Designing a Minibinder Against an IS200-like Transposase Domain

The target, a transposase IS200-like domain-containing protein from the PVC group: MQNSSRHLAHLASFTATPLVFITASTGHRNRLLNNAVAHECLHEIWTRSSELDGWCVGDYLLMPDHVHLFARPSAAAKTMKAWVKMWKSVSSRKMAHALGIEASIWQADYFDRYLRNGDSYSDKWQYVELNPVRAGLVETADQWPYKGRIWDLSL

The starting binder, 86 residues long: HLEELLIELYELNMMAFWFLRQLAEYERDIEEARERHRHHHHHGDDADDEYARFIAHNHENMRSLRERLAYIFARMYEVMLAILAA

Predicted structure:
């Protein structure tokens, strides 16, 4: 059942685009991201990614020193490397200005993994959503405010 | 109708190009890592293990993309047959 449950109504209709899980970390694991300024900055950038870069960001979560996000490319999307480089560059400039810190925010690399046959997006997001609890930052997942959903990428 | 089939074929073709570009980037990353590993003076089991895990991880991602690309090609073939029959 390839054609049911499409949630990307404004992007070109496509049948087999991958769903990708991405993790990116701060340089030296600096704890820079667990605040409203970083959250609003990345939310704005990732919201515009569908129109500007062809990438739809779904659920995401900011930890103090890294981010997790689920995303899906359209047929016209930039490559993953080009897209990640772009939002790292833009977010570095914006966060450095707003937070009064040096612009070198991110490590150069990132982790990527395609969801495979048999993977449950909701189960993987549920696991990610508990990261602040596992790190001892909050008692329950819904106490962590530095997360969101831009596109509904679930089946 | 024919217009819908032509639009689908175009979109499948564009997606196939995206997969091919992404695969080429993974292949380049593997080759760069292999070259760096050959020239690296570092000696140790941890470095060899990290290299092997990097190569395996990229191959896993490439396998996932190739499986999806095979589906895209099969669908393109079906759409082309439907176009020729219209």
């Amino acid at each position: 059942m390839q054609n049911s449950s499409r949630h990307l109504a404004h992007l070109a209709s496509f049948t087999a685009t991958p769903l990708v899980f991405i993790t990116a970390s701060t340089g030296h694991r600096n704890r820079l991201l667990n605040n409203a300024v970083a959250h609003e900055c990345l939310h704005e950038i990732w919201t515009r990614s569908s129109e500007l870069d062809g990438w739809c960001v779904g659920d995401y979560l900011l930890m103090p020193d890294h981010v997790h996000l689920f995303a899906r490319p359209s047929a016209a999307a930039k490559t993953m490397k080009a897209w990640v480089k772009m939002w790292k560059s833009v977010s570095s400039r914006k966060m450095a200005h707003a937070l009064g810190i040096e612009a070198s925010i991110w490590q150069a690399d990132y982790f990527d993994r395609y969801l495979r046959n048999g993977d449950s997006y909701s189960d993987k997001w549920q696991y990610v959503e508990l990261n602040p609890v596992r790190a001892g930052l909050v008692e329950t997942a819904d106490q962590w405010p530095y997360k969101g959903r831009i596109w509904d990428l679930s089946l | 109708h024919l217009e819908e089939l032509l639009i689908e074929l175009y979109e499948l073709n564009m997606m196939a190009f995206w997969f091919l570009r992404q695969l080429a980037e993974y292949e380049r990353d593997i080759e760069e890592a292999r070259e760096r590993h050959r020239h690296h003076h570092h000696h140790g089991d941890d470095a060899d293990d990290e290299y092997a895990r990097f190569i395996a991880h990229n191959h896993e991602n490439m396998r996932s993309l190739r499986e999806r690309l095979a589906y895209i090609f099969a669908r393109m073939y079906e759409v082309m047959l439907a176009i020729l029959a219209a």

Two binder helices cover the site. The first lies against target loops around Pro18 and from Ala75 to Thr79, reaching helical Met80 and Lys81. The second follows the target strand from Phe111 to Tyr114 and reaches the loop at Thr15 to Pro18. All structures and binding effects here are computed estimates, which only experiments could confirm. Mutated residues are always the binder's, and the partners they touch are the target's.

1. We begin with Phe19Leu, Gln22Met and Glu60Asp. Phe19 rests on Pro18, Gln22 hydrogen-bonds to the Met80 backbone, and Glu60 forms a salt bridge with Arg116. Do these mutations compromise binding? Result: No, predicted binding roughly matches the start, which remains the running best. Leu19 still covers Pro18, Met22 lies against Thr79 and Met80, and Asp60 pairs with Arg113. Each seems to keep or replace a contact.

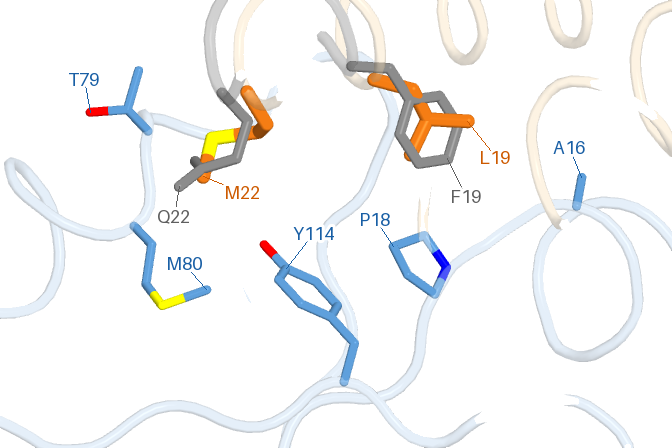
Gln22Met and Phe19Leu near target Pro18, Thr79 and Met80, with old side chains gray, new ones orange and target residues blue. Dashes in these pictures mark polar contacts in a single prediction; the text counts only contacts that most of the models share.

2. Next come His57Ser, Asn61Gln and Arg63Lys. His57 touches Phe111, Asn61 touches Tyr114, both hydrogen-bond to Asp112, and Arg63 grazes Arg116. Does this variant hold on any differently? Result: Yes, its predicted hold is far weaker. No reliable bound arrangement emerges. Shortening one strand-binding side chain while lengthening another may misplace their hydrogen bonds.

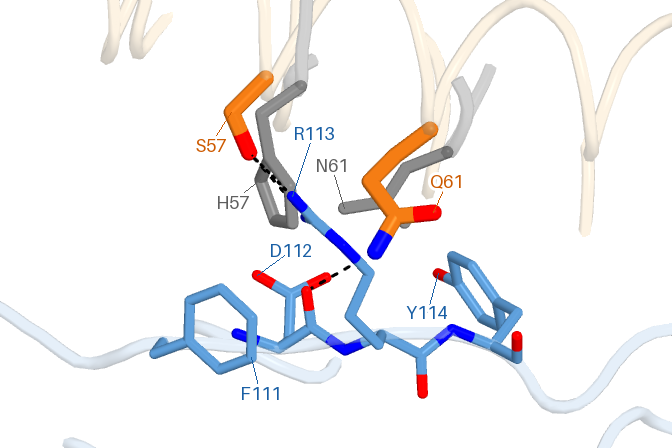
Asn61Gln and His57Ser beside target Phe111, Asp112, Arg113 and Tyr114.

3. Consider Phe19Arg with Glu25Gln. Phe19 covers Pro18, while Glu25 lies against Thr79 and hydrogen-bonds to it. Would you expect affinity to go up or down? Result: Down, and steeply, in the prediction. Arg19 leaves Pro18 to bond with the Ala16 backbone, Gln25 moves to Lys81, and binder Arg68 loses Thr17 and Pro18. Replacing the proline's nonpolar cover with a charge is a plausible cause, though Gln25 may contribute.

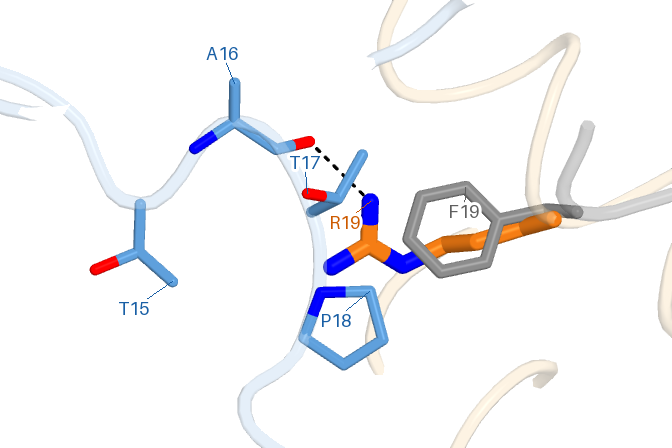
Phe19Arg beside target Thr15, Ala16, Thr17 and Pro18.

4. Now take Glu11Asp and His57Phe. Glu11 only brushes Ala75, whereas His57 touches Phe111 and bonds to the Asp112 backbone. Does the pair compromise binding? Result: Yes, modelled binding is far worse. Asp11 still brushes Ala75. Phe57 lies along Phe111, Asp112 and Arg113, but its ring cannot make the hydrogen bond, which suggests that packing alone is insufficient here.

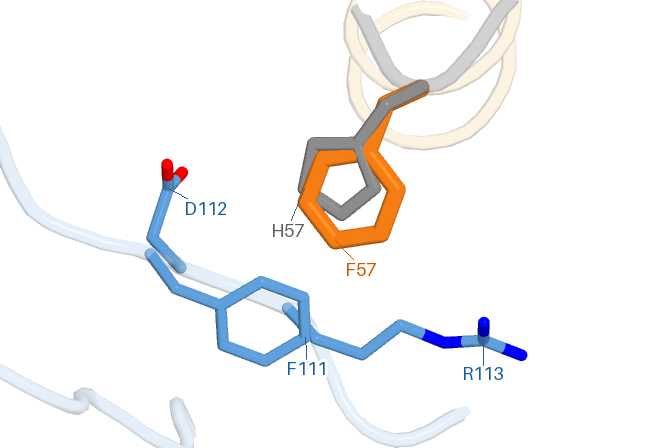
His57Phe beside target Phe111, Asp112 and Arg113.

5. Gln22Asp and Arg68Tyr alter both helices. Gln22 bonds to the Met80 backbone, and Arg68 bonds to the Thr17 backbone while resting on Pro18. If we swap these in, does the grip change? Result: Yes, the computed grip is much weaker. The variant has no dependable placement to inspect. Aspartate is shorter than glutamine and cannot donate a hydrogen bond, so it may suit Met80 poorly, but this round cannot separate the two mutations.

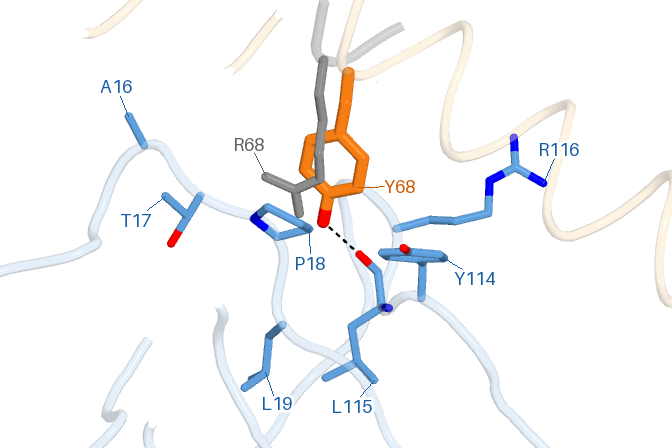
Arg68Tyr near target Thr17, Pro18, Leu19 and Leu115.

6. Leu65Lys and Arg68Glu change the charges on the second helix, where Leu65 sits against Tyr114 and Arg68 meets Thr17 and Pro18. Which way does affinity move? Result: Far down, as predicted by the modelling. The binder finds no convincing position. Lysine may be costly to bury against Tyr114, and glutamate cannot donate a bond to a backbone carbonyl.

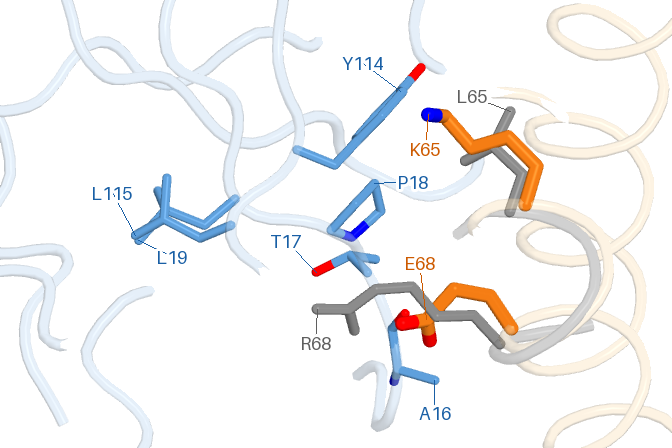
Arg68Glu and Leu65Lys, overlaid on the running best's pose, near target Thr17, Pro18 and Tyr114.

7. Leu12Glu and Glu67Asn replace residues that have no consistent contact with the target. Is binding compromised? Result: Yes, predicted binding is worse. Neither new residue engages the target, yet the binder loses contacts from Trp18 to Pro18, Glu60 to Arg116, and Ile72 to Ala16. The effect appears indirect, and the contacts do not reveal its cause.

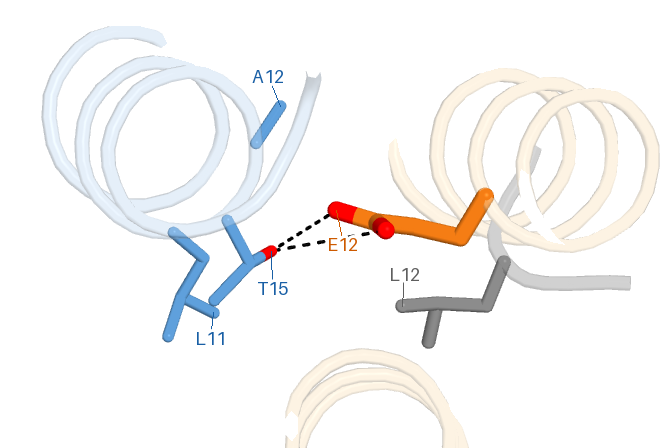
Leu12Glu near target Leu11, Ala12 and Thr15.

8. Try Tyr26His, Glu60Gln and Tyr71Leu. Tyr26 hydrogen-bonds to Asp112 and Tyr114, Glu60 pairs with Arg116, and Tyr71 rests on Thr15 and Ala16. Does the binder hold on differently? Result: Yes, it is predicted to lose much of its hold. His26 only skims its old partners, Gln60 skims Arg113, and Leu71 skims Thr15. The combined losses, including the salt bridge, may matter more than any single one.

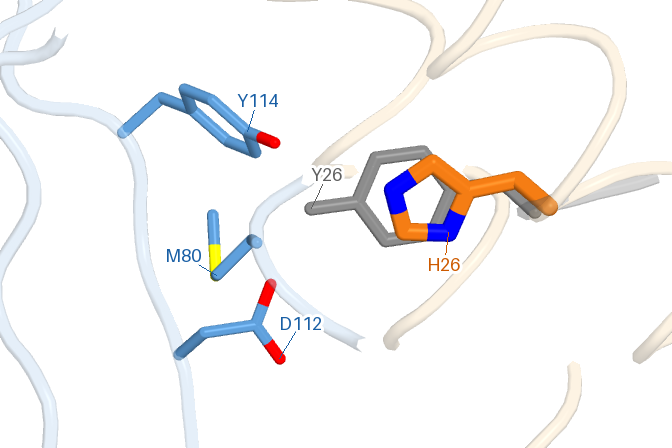
Tyr26His near target Met80, Asp112 and Tyr114.

9. Here we have His57Asn, Ser64Val and Tyr71Asn. His57 meets Phe111 and the Asp112 backbone, Ser64 touches Tyr114, and Tyr71 covers Thr15 and Ala16. What is your guess, up or down? Result: Predicted affinity goes up, and this becomes the running best. Asn57 keeps both contacts and adds a hydrogen bond to Arg113, Val64 offers Tyr114 a nonpolar surface, and Asn71 merely grazes Asn117. Binder Asn61 also gains a bond to the Tyr114 backbone. A better fit along the strand is the likely explanation, though no mutation earns sole credit.

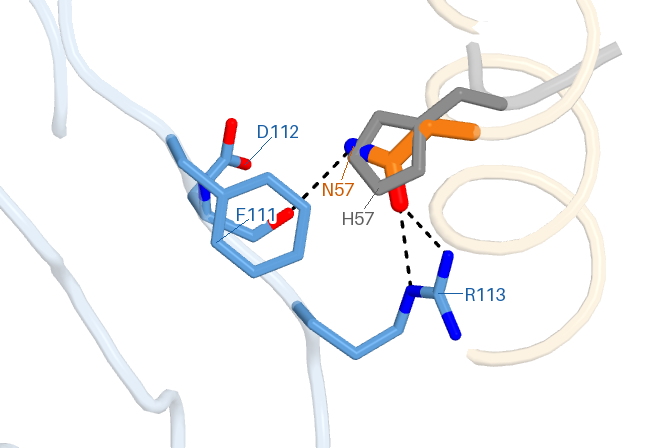
His57Asn beside target Phe111, Asp112 and Arg113.

10. Trp18Phe, Gln22Ile and Asn61Leu follow. Trp18 nestles against Trp55, Pro73 and Ala77 and bonds to the Lys78 backbone. Gln22 bonds to Met80, and Asn61 to Asp112 and Tyr114. Do these compromise binding relative to the running best? Result: Yes, severely, in the prediction. No trustworthy complex forms. None of the new side chains can hydrogen-bond, so the binder probably loses anchors on both helices at once.

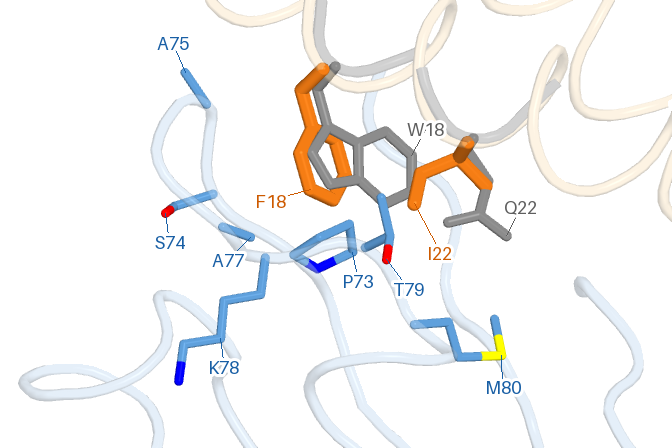
Trp18Phe and Gln22Ile, overlaid on the running best's pose, near target Pro73, Ala77, Lys78 and Met80.

11. What about Phe19Ile with Arg68Tyr? Both old residues touch Pro18, and in the running best Arg68 also bonds to Asn117 and the Ala16 backbone. Does the hold change? Result: Yes, the modelled hold is better, and we carry both mutations forward. Ile19 keeps Pro18 covered. Tyr68 lies on Thr17 and Pro18 and bonds to the backbones of Leu19 and Leu115, apparently bridging two target segments. Binder Glu67 gains a salt bridge with Arg116. The loss in round 5 may therefore reflect Gln22Asp or the different background.

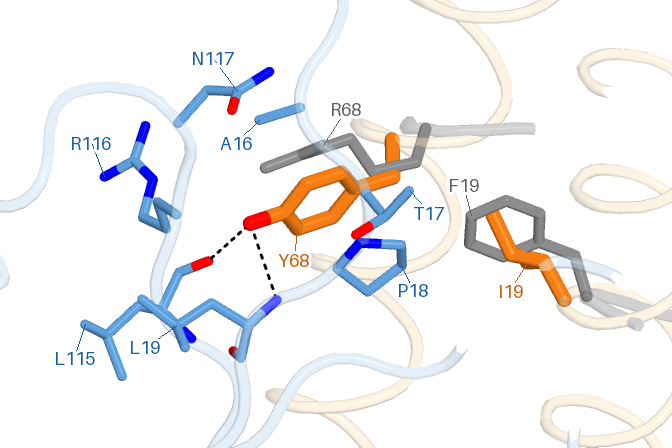
Arg68Tyr and Phe19Ile near target Thr17, Pro18, Leu19 and Leu115.

12. Now consider Glu8Tyr, Tyr26Asn and Arg63Trp. Glu8 has no lasting contact, Tyr26 lies on Asp112 and Tyr114 and bonds to the former, and Arg63 sits near the like charge of Arg116. Does affinity rise or fall? Result: Neither, it seems; the prediction is about level, so the running best stays. Tyr8 reaches Leu8 and Trp63 lies against Arg116, while Asn26 lets go. Gains and losses may cancel.

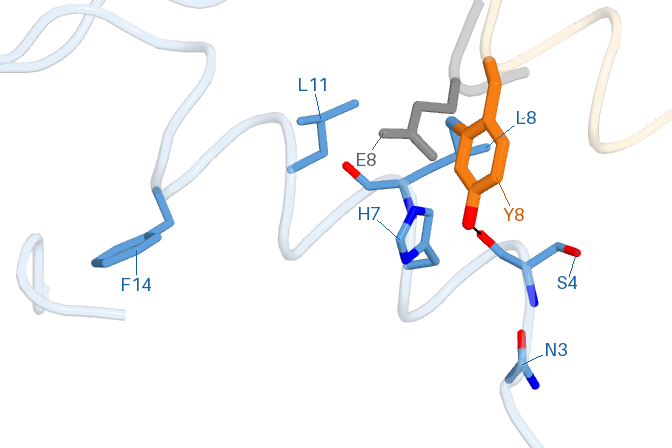
Glu8Tyr near target His7, Leu8 and Leu11.

13. Glu11Asp returns, with Met14Arg. Glu11 now touches Leu11, and Met14 touches Ala75. Is binding compromised? Result: No, predicted binding about matches the running best, which we keep. Asp11 just brushes Ala75, and Arg14 spans Ala75 and Ala76. This edge appears tolerant, which points to His57Phe as the likelier problem in round 4.

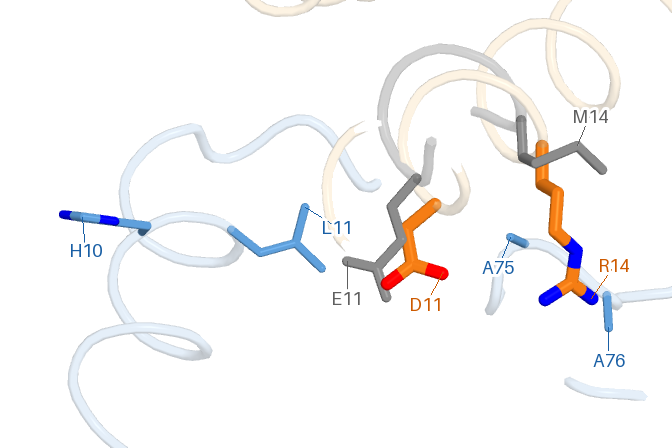
Glu11Asp and Met14Arg near target Leu11, Ala75 and Ala76.

14. Met14Arg is paired this time with Arg75Leu. Met14 rests on Ala75, while binder Arg75 has no regular partner. Does this variant hold on any differently? Result: Not really; the computed hold is much as before, and neither mutation is kept. Arg14 again covers both alanines. Leu75 grazes Ala12, Thr15 and Ala16, probably too lightly to matter.

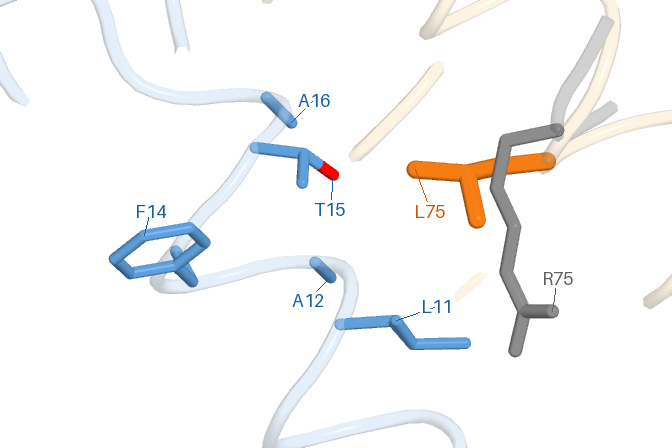
Arg75Leu near target Ala12, Thr15 and Ala16.

15. Take Ile19Lys and Tyr68Phe. Ile19 covers Pro18, and Tyr68 lies on Thr17 and Pro18 while bonding to Leu19 and Leu115. Would you say up or down? Result: Predicted affinity goes down. Lys19 leaves Pro18 for Thr17. Phe68, lacking the hydroxyl, loses both backbone bonds and settles against Phe14, Ala16, Pro18 and Asn117. Binder Met15 also loses its contacts. Either mutation could be responsible, although lysine echoes the arginine of round 3.

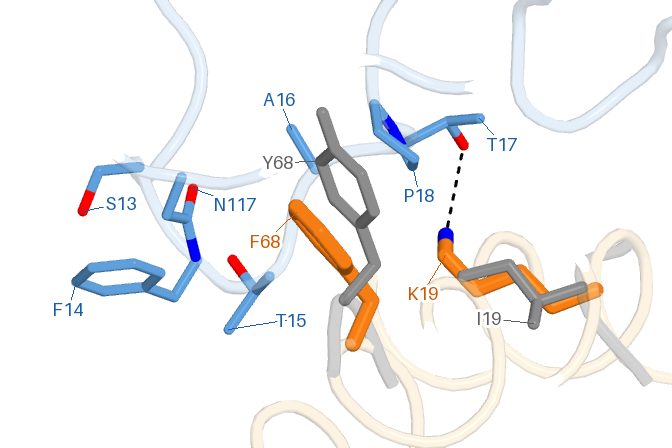
Tyr68Phe and Ile19Lys near target Phe14, Ala16, Thr17, Pro18 and Asn117.

The best design overall comes from round 11, carries Phe19Ile, His57Asn, Ser64Val, Arg68Tyr and Tyr71Asn, and is predicted to bind better than the start: HLEELLIELYELNMMAFWILRQLAEYERDIEEARERHRHHHHHGDDADDEYARFIANNHENMRVLREYLANIFARMYEVMLAILAA

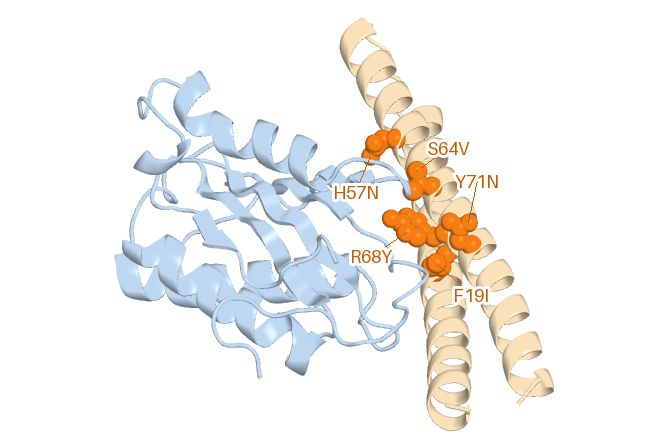
The whole final complex, with the target pale blue, the binder pale orange and side chains that differ from the start as orange spheres.

So what does this target want? Since mutations come in groups, each preference is an inference. Along the target strand from Phe111 to Tyr114, the predictions favor hydrogen-bonding asparagines at binder positions 57 and 61, with nonpolar Val64 and Leu65 against Tyr114. Around target Pro18, they favor a hydrophobic residue at 19 and a tyrosine at 68, whose ring packs while its hydroxyl reaches backbone. On the first helix, they favor keeping Trp18 against target Trp55, Pro73 and Ala77, and a long, uncharged side chain at 22 beside Met80. Binder positions 11, 14 and 75 look more forgiving. The predictions argue against positive charge at 19, phenylalanine at 57, new charges at 65 and 68 together, and stripping several hydrogen bonds at once. Even residues that make no direct contact deserve care.